# Shaping a nanobody's interface with CutA

The target was the divalent-cation tolerance protein CutA from Pseudomonadota.

Target sequence: MAVIAVLTNLPDSETAFNLAREVVHLRLAACANVLAPATSFYRWEGREEQATEVPVLIKSTPECYVRLESAIRKLHPYSLPEIIAWPLEGSPAYLRWVEQECQPEGAAVPKP

Starting nanobody sequence: EVQLVESGGGLVQAGGSLRLSCVASGIDFDSAALAWYRQPPGNERDWVATISRFGPHYADSVKGRFTVSRDNAKNTLYLQMNSLEPEDTATYYCWDYYSEIWGQGTLVTVSS

Predicted structure:
Amino acid sequence: MAVIAVLTNLPDSETAFNLAREVVHLRLAACANVLAPATSFYRWEGREEQATEVPVLIKSTPECYVRLESAIRKLHPYSLPEIIAWPLEGSPAYLRWVEQECQPEGAAVPKP
Amino acid sequence: EVQLVESGGGLVQAGGSLRLSCVASGIDFDSAALAWYRQPPGNERDWVATISRFGPHYADSVKGRFTVSRDNAKNTLYLQMNSLEPEDTATYYCWDYYSEIWGQGTLVTVSS
């Protein structure tokens, strides 16, 4: 019924490739694009910082979001990873494909 | 300290109804992403339903029979279970995706 984009920034390409591969494998996303490196400017613990990061743009569904976020948090090396989402509009055939590829019932059960 | 405490389980005949409750403390309940899981005897835990800012979502096996809801004033998550079948027999657990805490579970037994 709906499609969302989820963006997260990883510290390097290897971590980004691993995350992208895994969220698609788990059927928590239909597609994950590993983008060109970005320069991030931010404040952290009272200091202005700059880092090179690798953005990963994920296409998923609201039904998958919470489990997708959980998977990203486990795969992400940061203690407070950037994980942001917004609704997508687009071609109907593409959006239907995203909905078909995402299967939230197949997601891993959290360990006790 | 985060705590999730389930209640409302018991013995019920097939076709019957039960409402489970999960009282949460130590979390920001209004913005939480919460779920019900169940563990049938001798089996792994299975996802049942999630409620988050994207609304409620259900496993195919329970759609139309179970309703997840929450009462933010009482910090309580509910699972209304209707048209119960013997296959619904399980220990039901509450899960908070953000704190990653399980409740201790409440047993539901559906007799034929």

Every structure and binding effect described here was predicted by computation, not measured.

## CDR3 and CDR2 along the target helix

The first candidate carried Y97W in the binder's CDR3, where the tyrosine had rested against target V66 and R67. The modelled interaction got stronger, and this candidate became the template, the design on which further substitutions were made. W97 kept those contacts, reached target S70 and P110, and formed a backbone hydrogen bond with target R73. Its larger ring probably helped by bridging the target's helix and C-terminal tail.

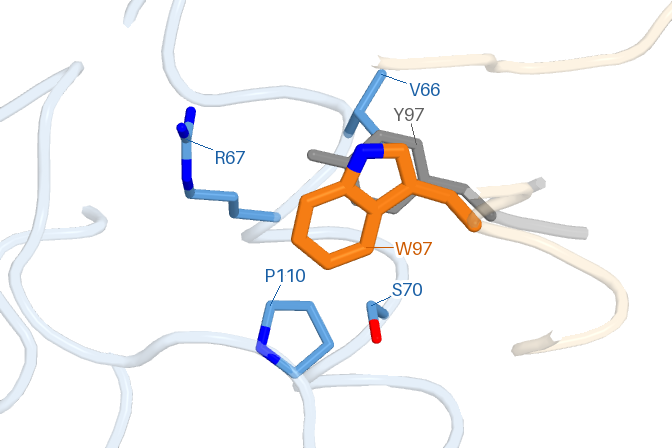
Y97W beside target V66, R67, S70 and P110, with the old side chain gray, the new one orange and target residues blue. The close-ups each come from a single predicted structure, whose polar contacts are dashed; the text follows the consensus of the predictions, so the two can differ.

In CDR2, H57N replaced a histidine that lay against target P62 and E63. This weakened the modelled interaction, so the template kept H57. The asparagine touched only E63, and a salt bridge between binder E100 and target K74 also disappeared. In this setting, the smaller side chain seemed to give up packing without finding a new partner.

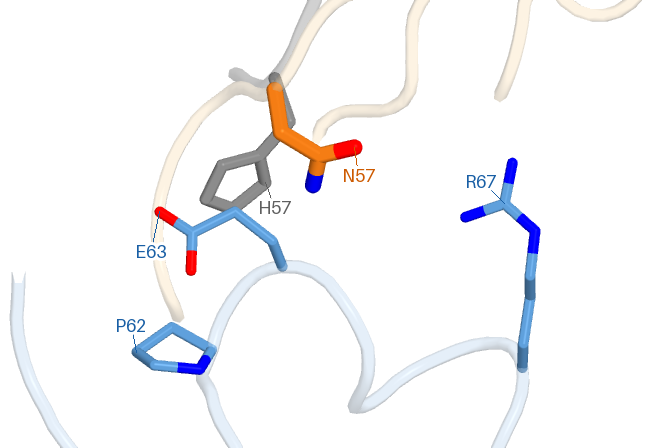
H57N with target P62, E63 and R67.

Nearby, binder F54 nestled against target I4, P62 and Y65, and the next candidate carried F54K. The modelled interaction became far weaker. No reliable binding arrangement emerged, plausibly because a flexible, charged lysine was a poor substitute for a flat ring on a hydrophobic patch.

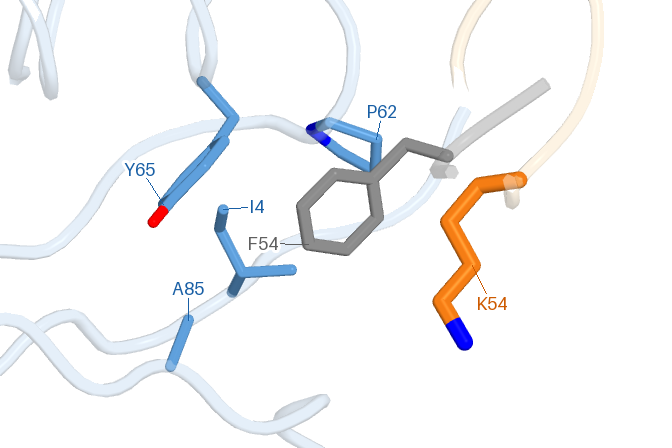
F54K laid onto the template's pose, with target I4, P62, Y65 and A85.

Y98N and E100R were made together in CDR3. Y98 had packed against and hydrogen-bonded to target E69, while E100 had paired with target K74. The result was a much weaker modelled interaction, and the nanobody could not be placed with confidence. Losing the ring and putting a positive charge near K74 could each have contributed.

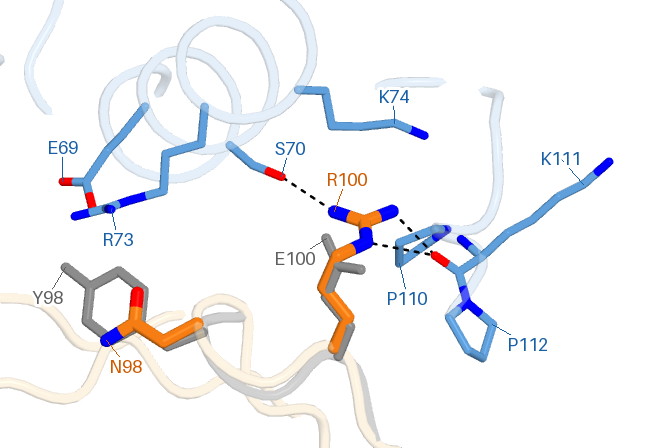
Y98N and E100R with target E69, S70, R73, K74 and P110 to P112.

Another candidate combined F54V with W97V, replacing the ring on target I4, P62 and Y65 and the ring on target V66, R67, S70 and P110. The modelled interaction weakened sharply, leaving no dependable pose. Valine is hydrophobic but short, and it presumably could not cover the same surface at one or both sites.

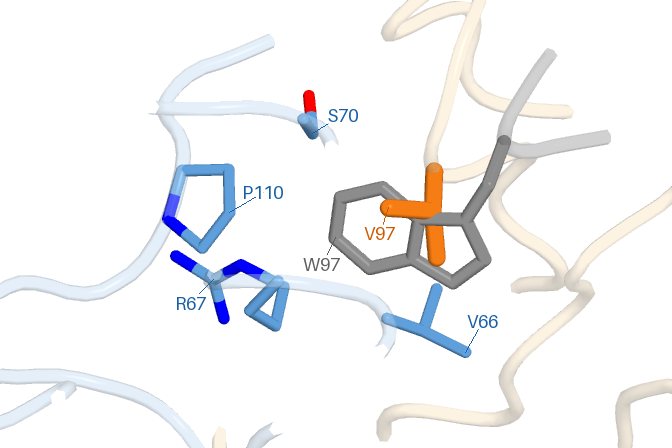
W97V with target V66, R67, S70 and P110.

S52K and Y98R changed a CDR2 serine that only grazed target V66 and the tyrosine bonded to target E69. This pair made the modelled interaction far weaker, and the binding geometry was uncertain. Arginine might look like a natural partner for E69, but any attraction was apparently outweighed, perhaps by loss of the ring or by crowding from the lysine.

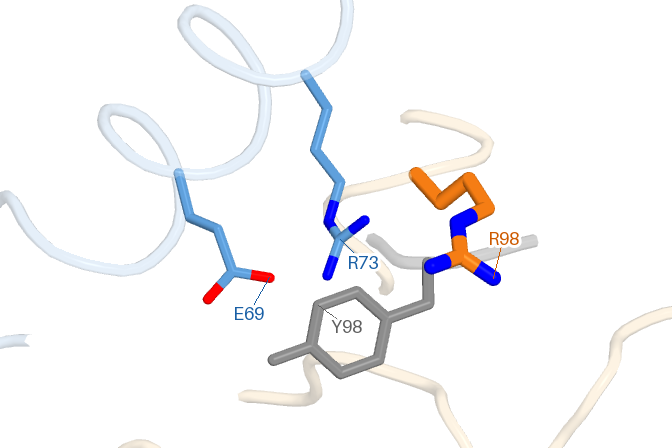
Y98R with target E69 and R73.

F54Y with Y98F added a hydroxyl to the ring on target I4, P62 and Y65 and removed one from the ring bonded to target E69. The modelled interaction came out weaker, and the template still carried only Y97W. Y54 no longer reached I4, while F98 lost the hydrogen bond but lay against target E69 and R73. A hydroxyl may have fitted the hydrophobic patch poorly, although the two effects could not be separated.

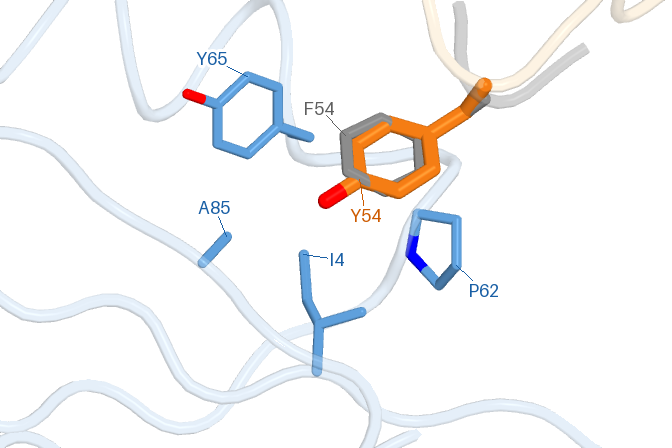
F54Y with target I4, P62, Y65 and A85.

## The patch around target Y65

R53I altered a CDR2 arginine that had no lasting contact with the target. With it the modelled interaction grew stronger, and I53 joined W97 in the template. The isoleucine settled against target Y65, probably extending the hydrophobic surface beside binder F54. Elsewhere, binder T50 gained a hydrogen bond to target E105, while binder D60 lost both its backbone hydrogen bond and its close like-charge approach to that glutamate. Some of the benefit may therefore have been indirect.

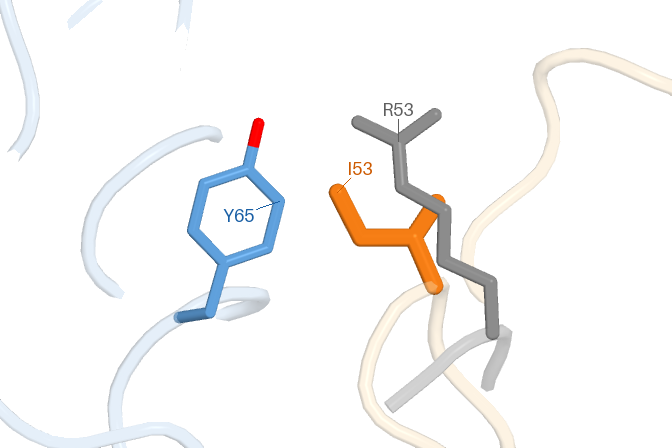
R53I with target Y65.

On this template, F54L replaced a ring that touched target I4, P62, Y65 and A85. A large weakening of the modelled interaction followed. Leucine retained only Y65, and neighbouring binder I53 lost its own contact with that residue. Hydrophobicity alone seemed insufficient without the breadth and shape of phenylalanine.

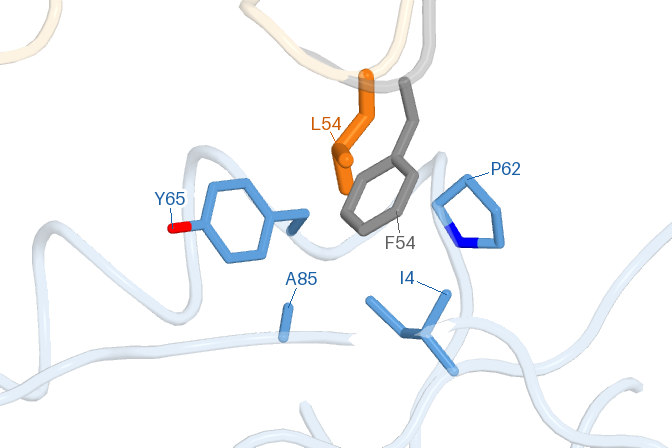
F54L with target I4, P62, Y65 and A85.

I53D put an acid in place of the isoleucine resting on target Y65. The modelled interaction was much weaker, so I53 stayed. Aspartate made no stable contact, binder T50 lost its hydrogen bond to target E105, and binder D60 again sat close to that like charge. Since neither arginine nor aspartate had engaged Y65, the position appeared to prefer a nonpolar side chain.

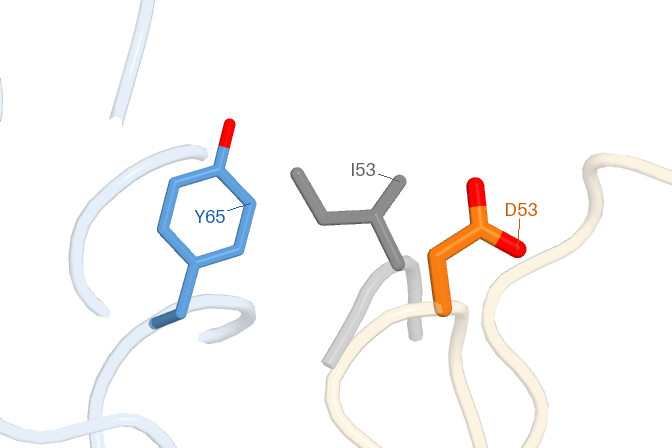
I53D with target Y65.

## CDR2 and CDR3 between target P62 and E105

The next candidate paired H57N with Y98F. H57 had contacted target P62 and E63, while Y98 had lain along target E69, S70 and R73, hydrogen-bonding to E69. Together they strengthened the modelled interaction, and both entered the template. N57 formed a hydrogen bond to target E105, and F98 kept the packing without the hydroxyl.

Each substitution had earlier appeared in a candidate with weaker predicted binding. The shifts around E105 that accompanied R53I may have offered asparagine a partner it had lacked, but neither substitution was tested alone on this template, so the gain belonged to the pair.

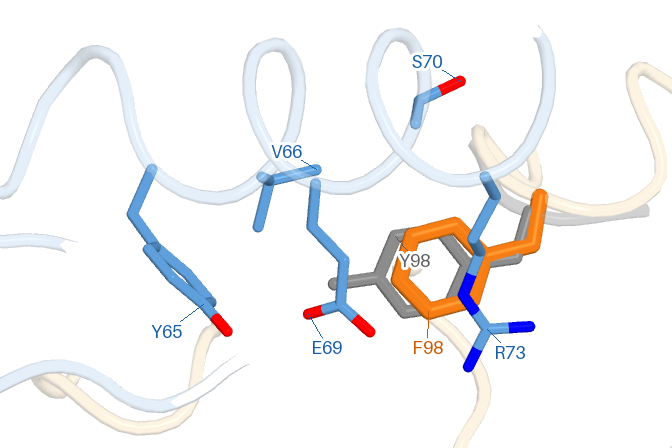
Y98F with target Y65, V66, E69, S70 and R73.

F54G then removed the side chain that covered target I4, P62, Y65 and A85. The modelled interaction got far weaker, with no trustworthy placement of the binder. Glycine would have left the patch uncovered and may also have loosened the CDR2 loop.

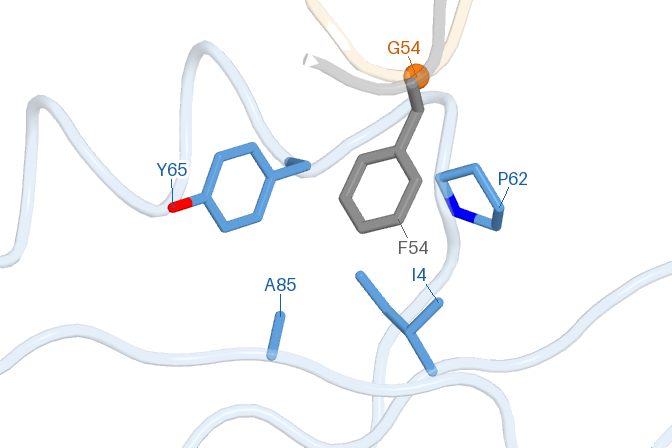
F54G with target I4, P62, Y65 and A85.

T50I and F54T came together. Binder T50 had touched target V66 and E105 and hydrogen-bonded to the latter, while F54 had occupied its patch around target Y65. This candidate's modelled interaction was much weaker, and its pose was unresolved. Loss of F54 could have been enough, given the other results there, so little could be learned about isoleucine at position 50.

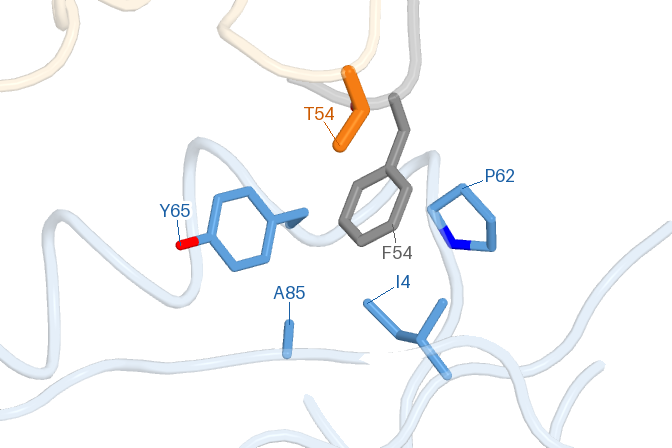
F54T laid onto the template's pose, with target I4, P62, Y65 and A85.

T50S, made alone, trimmed a methyl group from the same threonine next to target V66 and E105. It weakened the modelled interaction, and T50 was retained. Serine preserved the hydrogen bond to E105 but lost the packing against both residues, suggesting that threonine's methyl group mattered in its own right.

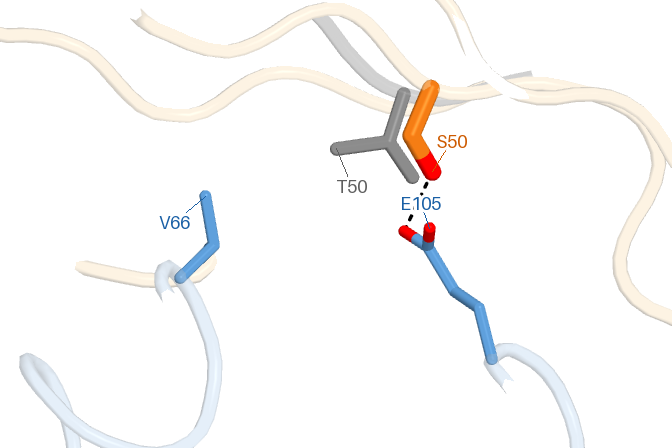
T50S with target V66 and E105.

## Target V66 and the C-terminal tail

A33E in CDR1 and T50L in CDR2 changed two binder residues that touched target V66, with T50 also bonded to target E105. The modelled interaction became a great deal weaker. Both new side chains still met V66, but E33 sat near the like charge of target E69. L50 no longer engaged E105, and binder N57 lost its hydrogen bond there too. Repulsion and the missing hydrogen bonds were both plausible causes.

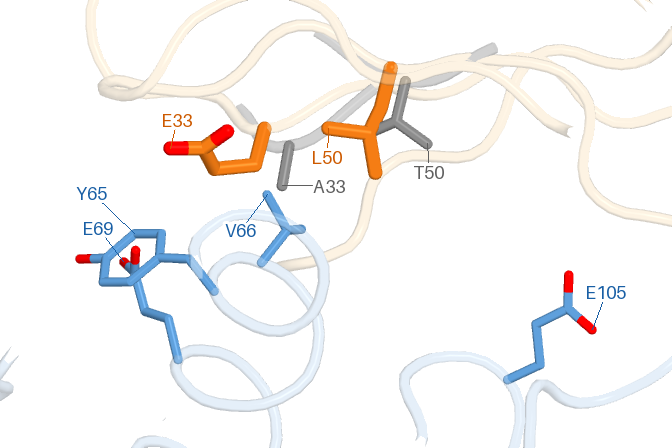
A33E and T50L with target Y65, V66, E69 and E105.

At the base of CDR3, W95M replaced a tryptophan that leaned on P110 in the target's tail. The modelled interaction weakened greatly. Methionine still touched P110, but the surrounding contacts shifted: binder Y37 left P110 and hydrogen-bonded to target R67, binder W47 lost target G106, and binder T50 lost its bond to target E105. The rigid ring may have held the tail in a way that flexible methionine could not.

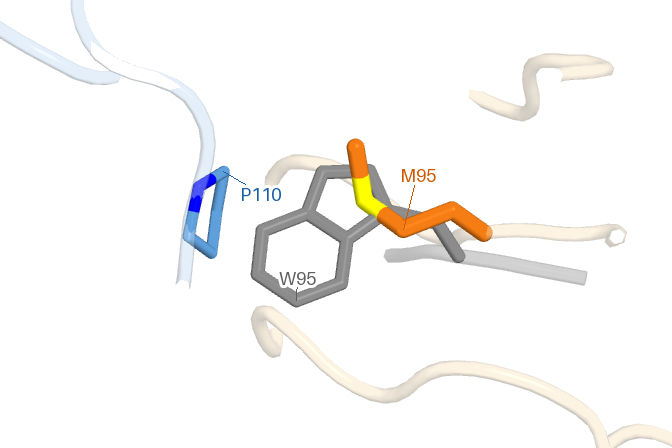
W95M with target P110.

W97Y and F98H exchanged adjacent CDR3 rings. W97 had packed against target V66, R67 and P110, and F98 against target E69, S70 and R73. The outcome was a far weaker modelled interaction, and the template was unchanged. Y97 lost P110 but hydrogen-bonded to target E105, which binder N57 released, while H98 hydrogen-bonded to E69 and S70. These new bonds apparently did not repay the lost packing, perhaps because polar groups must shed water to form them.

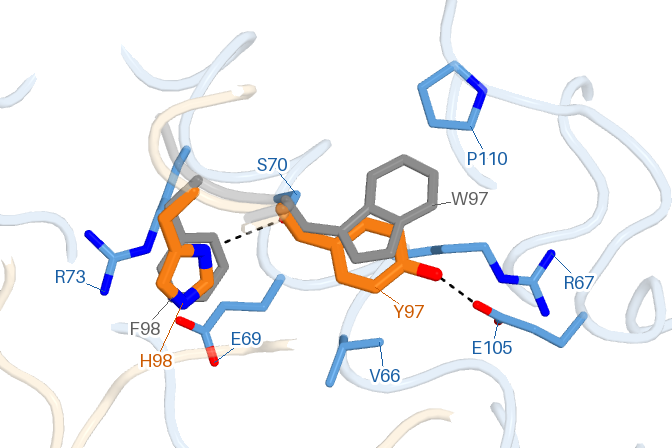
W97Y and F98H with target V66, R67, E69, S70, R73, E105 and P110.

A33G removed the methyl group with which the binder's alanine had touched target V66. The modelled interaction got stronger, and this candidate became the template. G33 made only glancing contact with V66, but binder F98 now reached it. Removing the methyl may have made room for that ring to settle closer.

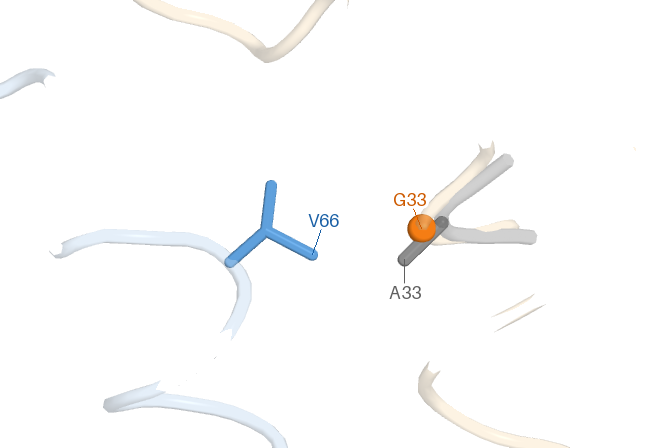
A33G with target V66.

## The whole interface

The A33G candidate was the best overall, carrying A33G, R53I, H57N, Y97W and Y98F. Its modelled interaction was far stronger than that of the starting nanobody, and its interface was predicted with confidence.

Final nanobody sequence: EVQLVESGGGLVQAGGSLRLSCVASGIDFDSAGLAWYRQPPGNERDWVATISIFGPNYADSVKGRFTVSRDNAKNTLYLQMNSLEPEDTATYYCWDWFSEIWGQGTLVTVSS

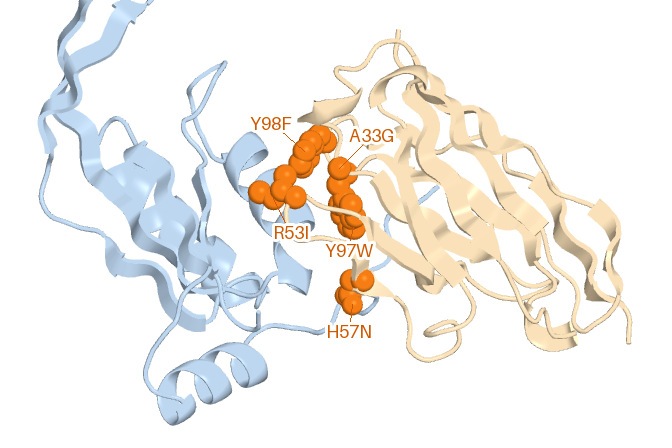
The final complex, with the target pale blue, the binder pale orange and side chains that differ from the start as orange spheres.

The predictions favored a binder that covered the target's helix and tail with well-fitted nonpolar side chains. Binder position 54 needed phenylalanine on the patch formed by target M1, I4, P62, Y65 and A85, supported by isoleucine at 53. In CDR3, they favored tryptophan at 95 against target P110, tryptophan at 97 between helix and tail, and phenylalanine at 98 along the helix, with glycine at CDR1 position 33 apparently leaving it room.

The favored polar residues had specific partners. Binder T50 and N57 hydrogen-bonded to target E105, although N57 was favored only in the presence of I53 and F98, and binder E100 paired with target K74. Framework residues Y37, R45, W47 and W102 of the binder also lined the target's tail, but were never varied.

The predictions argued against any replacement tried for F54, charge at binder positions 53 or 54, and smaller side chains at 50, 95 or 97. Less directly, because the evidence came from paired substitutions, they also discouraged an acid at 33 and trading the ring at 98 for a more polar or charged side chain.